# Redesigning an antibody Fv against a signal recognition particle protein

The target is a signal recognition particle protein from Eubacteriales, or possibly one domain of it.

Target sequence: MFERLGGNIQKKKLEKALEMLRNESPQELRRKLGQMDTQEILQKIDEFDPRKLNQMGISLDEIKSKVTERDFEKLVQVLGPDGAIIAQRLKSLLK

Starting Fv, with heavy chain (HC) and light chain (LC) each numbered sequentially: VH: QVQLQQSGTELMRPGASVKISCKAFGYSTEVNVMNWMKQRPGQGLDWIGYIVRGYRYKTNNRKFKGKATLTVDRSSSTAYMELSSLTSEDSAVYYCARMDVNQGSLDYWGQGTLVTVSA VL: DIVLTQSPTYLAVSLGQRATISCRASESVIFLGQIRLHWYQQKPGQPPKLLIYRASNLQSGIPARFSGSGSRTDFTLTINPVETDDVATYYCQQQRVDTSTFGSGTKLEIK

Co-folded model of the target and the binder:
Amino acid sequence: MFERLGGNIQKKKLEKALEMLRNESPQELRRKLGQMDTQEILQKIDEFDPRKLNQMGISLDEIKSKVTERDFEKLVQVLGPDGAIIAQRLKSLLK
Amino acid sequence: QVQLQQSGTELMRPGASVKISCKAFGYSTEVNVMNWMKQRPGQGLDWIGYIVRGYRYKTNNRKFKGKATLTVDRSSSTAYMELSSLTSEDSAVYYCARMDVNQGSLDYWGQGTLVTVSA
Amino acid sequence: DIVLTQSPTYLAVSLGQRATISCRASESVIFLGQIRLHWYQQKPGQPPKLLIYRASNLQSGIPARFSGSGSRTDFTLTINPVETDDVATYYCQQQRVDTSTFGSGTKLEIK
């Protein structure tokens, strides 16, 4: 029960993050994200272990179906070369 | 050890186009950000743009929009830069350089390609 | 565009002395918690070579007599002591987000 509740919270966070990425301008996104360190972002991504996601009831196939290549391209547009690193790390998690 | 090998010297006429290649060896990361620079004789370095392998993202210095077109061949780890409508002002040495994506710096450079546009 | 202003354009230093090269950015070069300012050495007929990344980090294989410092907009490359092998042109470079610029260069000579 606790693991399923955590999974629903994470799913809503992903949907909100995708909505922000898709609908906000690169300038606004850079302002919001520019305060974070690239290594902090990568650490947070690495904490999304596929085994932990499965235990929380989150399907990688479901996440895969929501995220598009255009989303990764937007991330590169917003963050430049740092965005490419982040996009590649996210892609490797979804394999 | 990373090596970037560029194509050889180009002797060109005005109005023509030229395509310069930059092939990477010993480079195995999935992310590749290849930069291009122009250097005229006795002058400084002028950044042309970069292209990201694996994503449809590239950007150019506004100065070079319409002049330089960047492409990559995913299968051969080769980046290309095409210069169009050549004039004598395009006579320069052109460098490719990869970006170390963790450091953000240009840590490996090609040997340079001399382009000479005859008057 | 971020303009990088290097000074001096020409620098003559005696062997064994200190050389100091300045790079001033027209706006901050900090993005995602990192200073995006780098230093390169270029000898005639050769491509540039990375010396210092992110303002103060010495690249592998570069002698410890090279050092960098600075923050936000004001940056310094120091060579101490200067040796004959250091005769070259030095460039600062930024790539804060997705575009890049170089300083105009500083040519170092031995007195």
């Amino acid at each position: 029960m606790f693991e399923r509740l955590g999974g629903n919270i994470q799913k809503k966070k992903l949907e909100k993050a995708l909505e922000m990425l898709r609908n906000e301008s690169p300038q606004e996104l850079r302002r919001k994200l520019g305060q974070m360190d690239t290594q902090e972002i990568l650490q947070k991504i690495d904490e999304f272990d596929p085994r932990k996601l499965n235990q929380m009831g989150i399907s990688l196939d479901e996440i895969k179906s929501k995220v598009t290549e255009r989303d990764f391209e937007k991330l590169v547009q917003v963050l430049g070369p740092d965005g490419a690193i982040i996009a590649q790390r996210l892609k490797s998690l979804l394999k | 050890q990373v090596q970037l090998q560029q194509s050889g010297t180009e002797l060109m006429r005005p109005g023509a186009s030229v395509k310069i290649s930059c092939k990477a060896f010993g480079y195995s990361t999935e992310v590749n950000v290849m930069n291009w620079m122009k250097q005229r004789p006795g002058q400084g370095l002028d950044w042309i743009g970069y292209i990201v392998r694996g994503y449809r993202y590239k950007t150019n210095n506004r100065k070079f929009k319409g002049k330089a077109t960047l492409t990559v061949d995913r299968s051969s780890s080769t980046a290309y830069m095409e210069l169009s409508s050549l004039t004598s002002e395009d006579s320069a040495v052109y460098y490719c350089a990869r970006m170390d994506v963790n450091q953000g710096s240009l840590d490996y450079w090609g040997q340079g390609t001399l382009v000479t546009v005859s008057a | 565009d971020i303009v990088l202003t290097q000074s001096p354009t020409y620098l003559a230093v005696s062997l064994g002395q200190r050389a100091t090269i300045s790079c001033r950015a027209s706006e901050s070069v900090i993005f995602l918690g990192q200073i995006r300012l780098h230093w390169y050495q270029q000898k005639p007929g050769q491509p540039p070579k990375l010396l210092i990344y992110r303002a103060s980090n010495l690249q592998s294989g570069i002698p410890a007599r090279f050092s960098g410092s600075g923050s936000r907009t004001d940056f310094t490359l120091t060579i101490n002591p200067v040796e004959t092998d250091d005769v070259a042109t030095y460039y600062c470079q930024q790539q804060r987000v997705d575009t890049s610029t170089f300083g105009s260069g500083t040519k170092l000579e031995i007195k």

Every structure and change in binding described here is a prediction, and none is a measurement.

## Step 1: L to S at LC position 32, Q to H at LC position 34

With serine at LC 32 and histidine at LC 34, would the binder hold the target more firmly? No, the predicted hold is about as firm as before.

LC L32 rests against target L79 and D82. Serine gives up that packing but keeps the backbone hydrogen bond to target G34. LC 34 stays on the fringe, brushing target D37 and Q39 instead of T38, and HC Y55 loses touch with target A84. The starting Fv remains the working design.

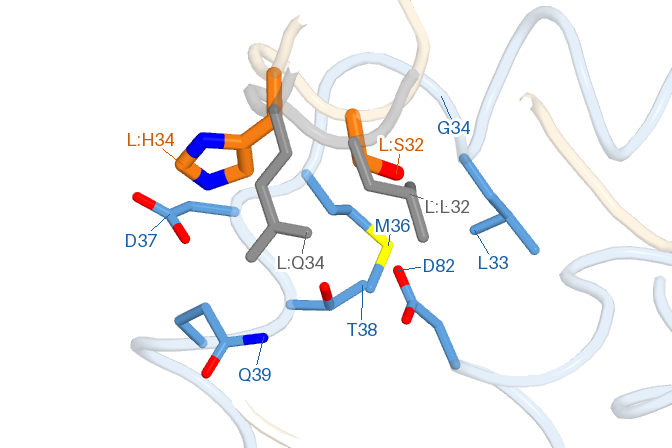
L to S at LC 32 and Q to H at LC 34 near target G34, T38 and D82, with old side chains gray, new ones orange and target residues blue. The close-ups each come from a single predicted structure, whose polar contacts are dashed; the text goes by what most predictions agree on, which may be fewer bonds.

## Step 2: Y to L at HC position 57

Is the Fv a worse binder with leucine at HC 57? No, it is predicted to bind about the same.

The tyrosine lies against target V76 and Q77, and the leucine against E73 and V76. Nearby, HC Y55 loses its contact with target F72. Both side chains cover the nonpolar V76, which may be why an aromatic ring seems optional here. The working design keeps its tyrosine.

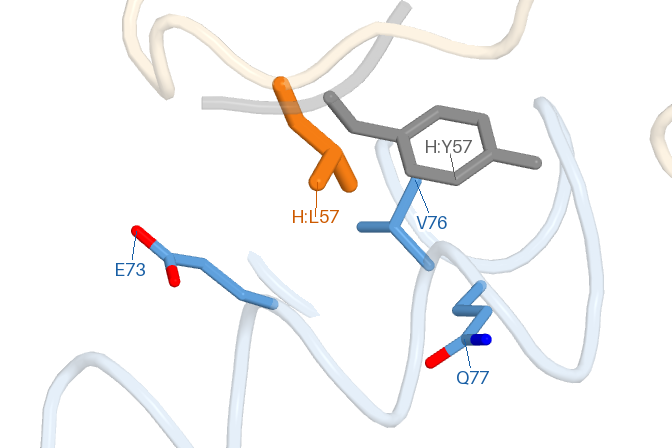
Y to L at HC 57, beside target E73, V76 and Q77.

## Step 3: E to M at HC position 30, Y to R at HC position 55

How would methionine at HC 30 and arginine at HC 55 change engagement with the target? They weaken the predicted engagement.

In the working design, HC E30 hydrogen bonds to target Q88. HC Y55 sits among target F72, V76, A84, A87 and K91 and bonds to the backbone of Q88. The variant cannot be placed reliably, so its contacts are unknown. Arginine plausibly suits this largely nonpolar patch poorly, especially beside a lysine, but either substitution could be responsible. Neither is kept.

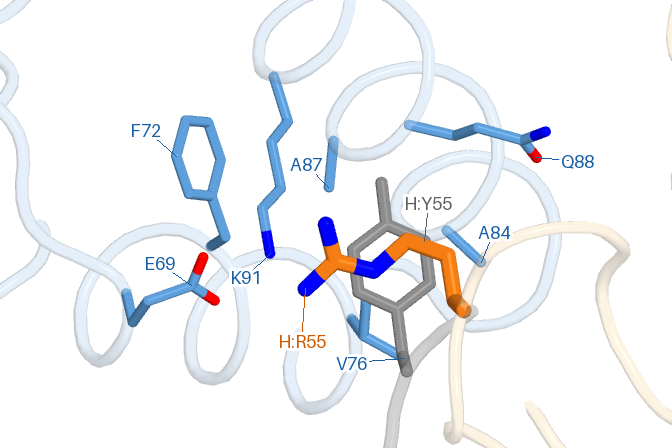
Y to R at HC 55, with target F72, V76, A87, Q88 and K91.

## Step 4: E to H at HC position 30

Does histidine at HC 30 weaken or strengthen the binder's grip? Neither, as the computed grip is essentially unchanged.

Glutamate packs against target Q88 and hydrogen bonds to it, whereas histidine only grazes it. The backbone bond between LC L32 and target G34 also disappears. The Q88 bond seems to be worth little, perhaps because water can satisfy the same polar groups. Glutamate stays.

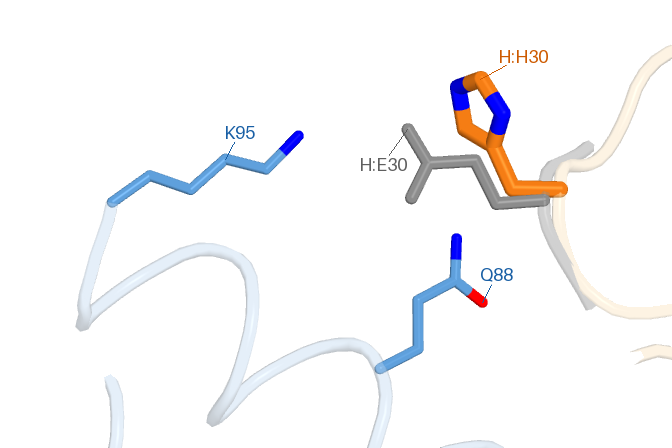
E to H at HC 30, near target Q88 and K95.

## Step 5: N to Y at HC position 102

Would tyrosine at HC 102 give the binder a firmer hold? Yes, the predicted hold is firmer.

Asparagine hardly reaches target I85. Tyrosine lays its ring against I85 and hydrogen bonds to target R89, so its long, nonpolar body and polar tip appear to match the site. Elsewhere, HC E30 gains a salt bridge to R89 and HC V31 meets I85, while HC Y55 leaves target A84 and LC F31 leaves target R30. The substitution enters the working design.

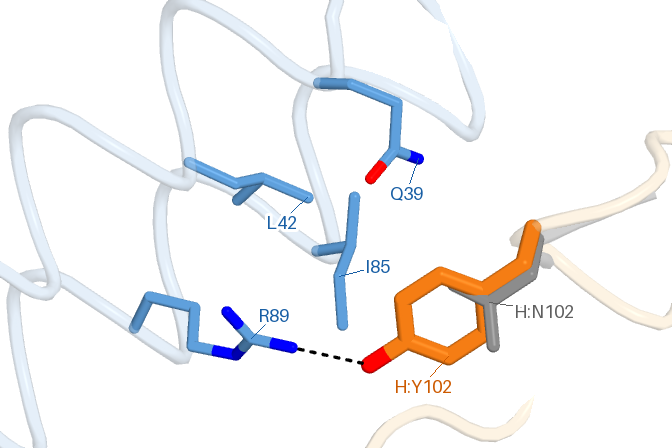
N to Y at HC 102, with target Q39, L42, I85 and R89.

## Step 6: Y to E at HC position 102

Does glutamate at HC 102 make this a worse binder than the working design? Yes, it is predicted to bind worse.

A negative charge might look like a good partner for target R89, but the glutamate only skims target Q39. The tyrosine's contacts with I85 and R89 vanish, along with those that HC V31 and HC E30 gained beside it. Some earlier contacts return, including the bond from HC E30 to target Q88, but apparently do not compensate. Tyrosine stays.

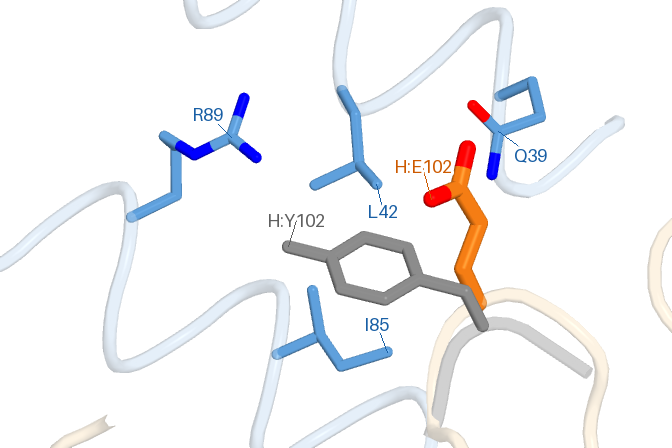
Y to E at HC 102, with target Q39, L42, I85 and R89.

## Step 7: L to S at LC position 32

How does serine at LC 32, this time alone, affect engagement? It leaves the modelled engagement about the same.

Leucine packs against target G34, L79 and D82 and shares a backbone hydrogen bond with T38. Serine instead makes hydrogen bonds to target G34, M36 and T38. Polar groups must shed water to form such bonds, which may explain why trading packing for them comes out even. The working design retains leucine.

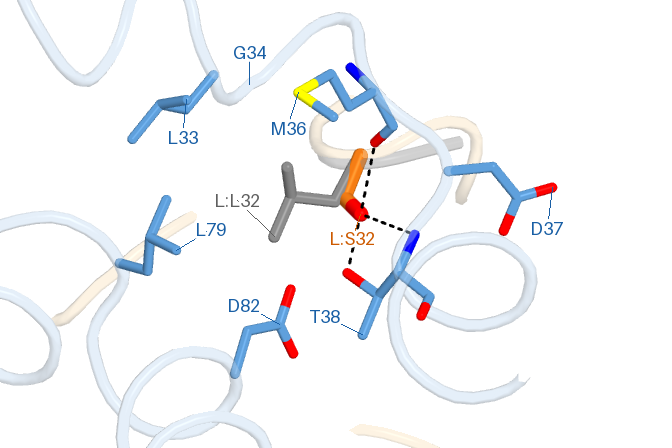
L to S at LC 32, among target G34, M36, T38, L79 and D82.

## Step 8: F to D at LC position 31, L to E at LC position 32

Do aspartate at LC 31 and glutamate at LC 32 loosen or tighten the grip? They are predicted to loosen it greatly.

LC F31 and LC L32 both cover target G34 and L79, and the leucine also touches target D82. No dependable bound structure emerges for the variant. A likely explanation is that the acids remove nonpolar cover and bring negative charge near D82, though their separate effects are unknown. Both are discarded.

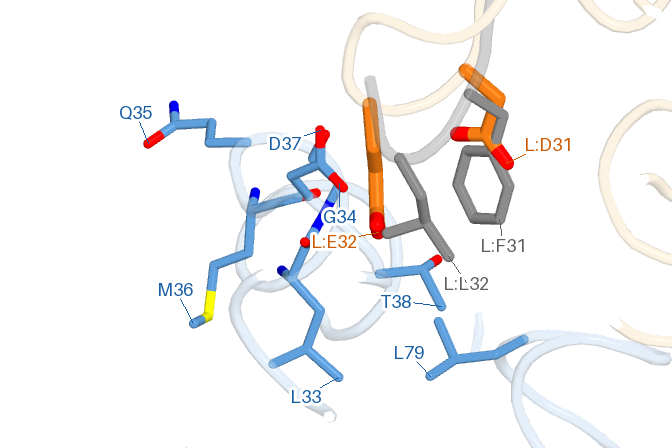
F to D at LC 31 and L to E at LC 32, overlaid on the earlier design's pose near target G34, M36, T38 and L79.

## Step 9: Y to F at HC position 55

With phenylalanine at HC 55, would the binder hold on more firmly? Yes, it is expected to.

Tyrosine contacts target V76, A87 and K91 and hydrogen bonds to Q88. Without the hydroxyl, the ring loses that hydrogen bonding but packs against F72, A84 and Q88 as well. This suggests that the patch rewards a snug nonpolar fit over a polar tip. LC F31 also regains target R30, while HC V33 loses target P81. Phenylalanine is carried forward.

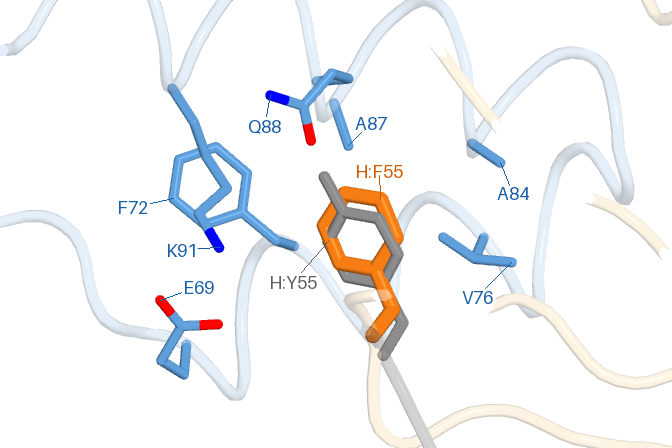
Y to F at HC 55, among target F72, V76, A84, A87, Q88 and K91.

## Step 10: Q to R at LC position 95

Is the binder worse off with arginine at LC 95? Yes, its computed binding is worse.

Glutamine scarcely touches target P81. Arginine packs against it and forms a salt bridge with target D82, and HC V33 returns to P81. However, HC E30 loses its salt bridge to target R89. That loss may matter, as may adding a positive charge where LC R36 already pairs with D82, but the contacts do not settle the cause. Glutamine stays.

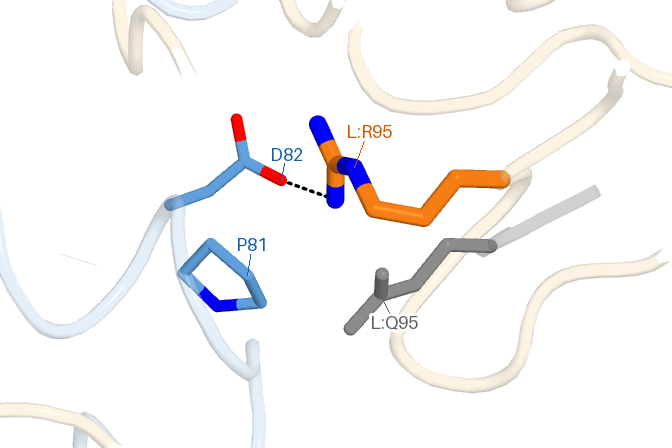
Q to R at LC 95, beside target P81 and D82.

## Step 11: R to K at LC position 36, V to A at LC position 97

What do lysine at LC 36 and alanine at LC 97 do to engagement? Together they are predicted to strengthen it.

Lysine preserves the salt bridge to target D82, and alanine, like valine, rests against target R30. The gains appear nearby: LC G33 forms a backbone hydrogen bond with target M36, and LC Q95 settles onto target P81. Smaller side chains may let the loops seat more closely, although neither substitution can be credited alone. Both join the working design.

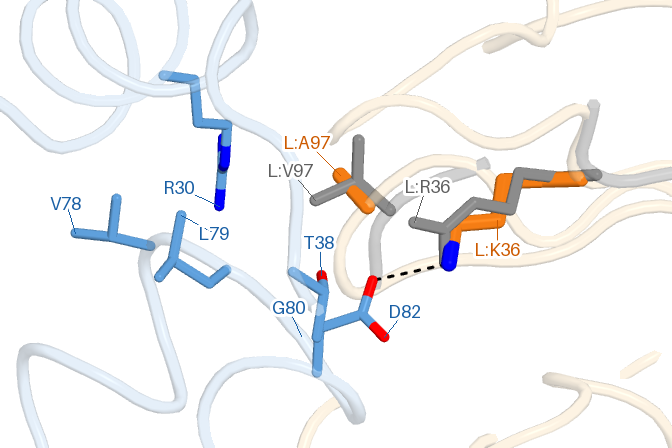
R to K at LC 36 and V to A at LC 97, with target R30, L79 and D82.

## Step 12: L to M at LC position 32, G to T at LC position 33

Is the grip weaker or stronger with methionine at LC 32 and threonine at LC 33? The predicted grip is stronger.

Methionine keeps leucine's contacts with target G34, L79 and D82 and also reaches M36, though the backbone bond to T38 goes. Threonine exchanges glycine's backbone bond to target M36 for packing against D37. At target P81, HC V101 makes contact as HC Y50 withdraws. The pair may help by covering more of the target's loop around M36 and D37. Both are kept.

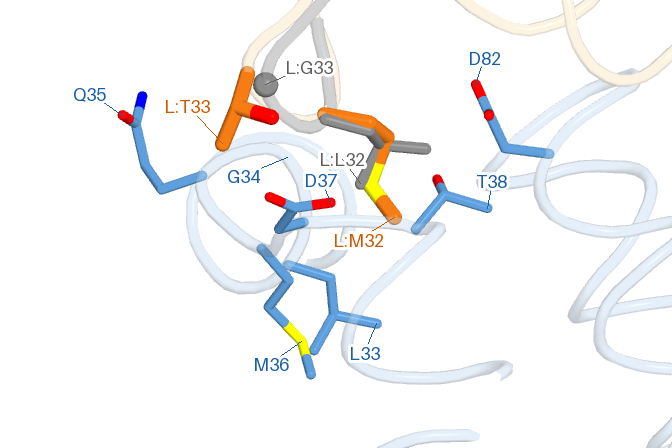
L to M at LC 32 and G to T at LC 33, with target G34, M36, D37 and D82.

## Step 13: T to S at LC position 33, A to L at LC position 97

Would serine at LC 33 and leucine at LC 97 make the hold firmer? No, the modelled hold is less firm.

Serine still touches target D37 and adds hydrogen bonds to the backbone of Q35 and M36. Leucine stays against target R30, and LC M32 gains target T38. The losses fall on the other chain, where HC E30 parts from target R89 and HC V31 from target I85. The bulkier leucine might shift how the Fv sits, but the serine could also contribute. Neither is adopted.

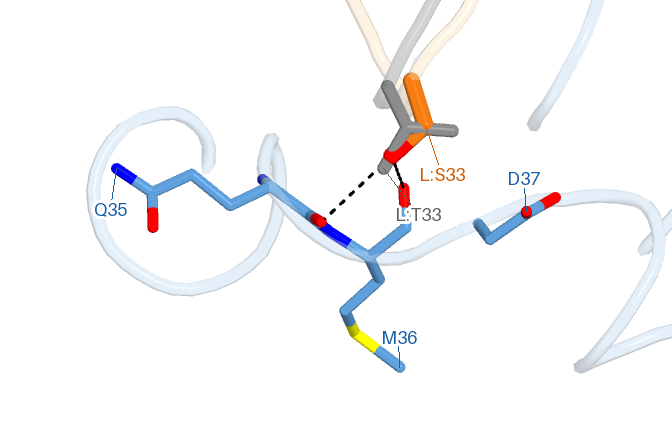
T to S at LC 33, beside target Q35, M36 and D37.

## Step 14: V to I at HC position 31, R to K at HC position 56

Do isoleucine at HC 31 and lysine at HC 56 leave a worse binder? No, predicted binding is about the same.

Isoleucine keeps valine's contacts with target A84 and Q88 but loses I85. Lysine, like arginine, only brushes target E73. HC E30 and HC Y102 both let go of target R89, so the contacts do not readily explain the even result, and bonds to R89 may not be essential. The working design is unchanged.

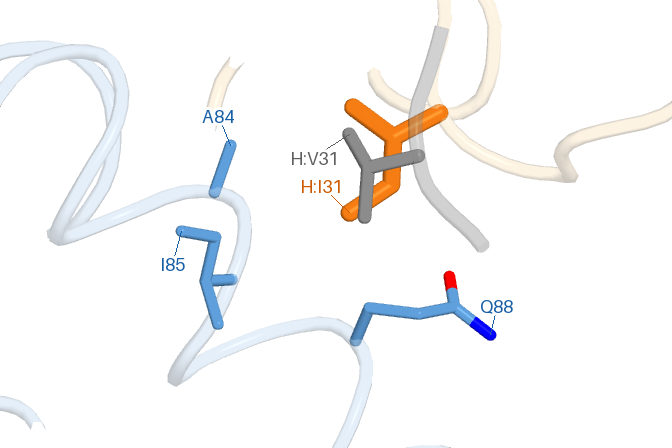
V to I at HC 31, with target A84, I85 and Q88.

## Step 15: R to Y at HC position 56, F to R at LC position 31

How would tyrosine at HC 56 and arginine at LC 31 alter engagement? They weaken the predicted engagement sharply.

HC 56 remains at the edge, barely reaching target E73. LC F31 lies across target R30, G34 and L79, whereas arginine loses L79 and brings its positive charge close to that of R30. HC V101 also slips off target P81. Repulsion and lost nonpolar packing at LC 31 are the likelier causes, though that substitution is not tested alone. Both are dropped.

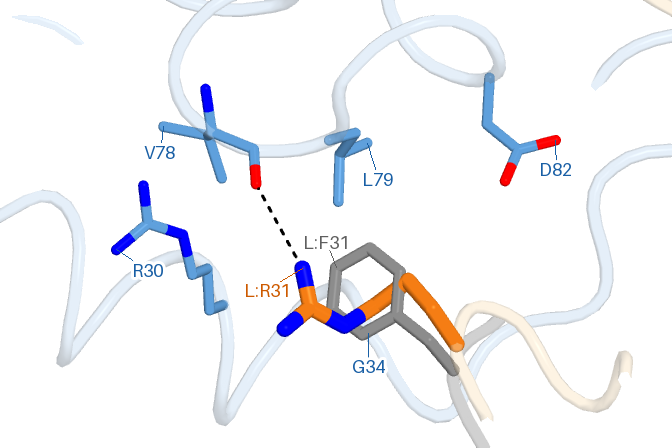
F to R at LC 31, near target R30, G34 and L79.

## The resulting design

The best design overall is the one from step 12, which is predicted to bind far better than the start and has a confidently modelled interface. It carries Y to F at HC 55, N to Y at HC 102, L to M at LC 32, G to T at LC 33, R to K at LC 36 and V to A at LC 97.

Final sequence: VH: QVQLQQSGTELMRPGASVKISCKAFGYSTEVNVMNWMKQRPGQGLDWIGYIVRGFRYKTNNRKFKGKATLTVDRSSSTAYMELSSLTSEDSAVYYCARMDVYQGSLDYWGQGTLVTVSA VL: DIVLTQSPTYLAVSLGQRATISCRASESVIFMTQIKLHWYQQKPGQPPKLLIYRASNLQSGIPARFSGSGSRTDFTLTINPVETDDVATYYCQQQRADTSTFGSGTKLEIK

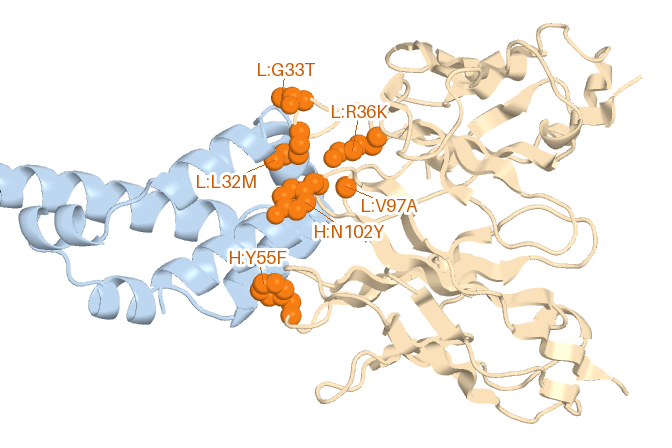
The whole final complex, with the target pale blue, the binder pale orange and side chains that differ from the start as orange spheres.

## What this target wants from a binder

The predictions favor aromatic side chains against the target's helices. The clearest evidence comes from single substitutions: phenylalanine at HC 55, on target F72, V76 and A87, and tyrosine at HC 102, reaching target I85 and R89. HC 30 and HC 57 are more forgiving, accepting histidine and leucine respectively with little predicted change.

On the light chain, the favored arrangement has LC F31 over target G34 and L79, with LC M32 and LC T33 together along the target's loop. Lysine at LC 36, bridging to target D82, is favored in combination with a small alanine at LC 97. LC D98, which is never varied, supplies the opposite charge to target R30.

The predictions argue against putting charges where nonpolar side chains pack. Every variant with a charge at HC 55, HC 102 or LC 31 fares worse, although only HC 102 is tested that way alone. Nor do they reward polar bonds for their own sake, since extra hydrogen bonds at LC 32 bring no gain and the extra salt bridge from LC 95 comes with weaker predicted binding.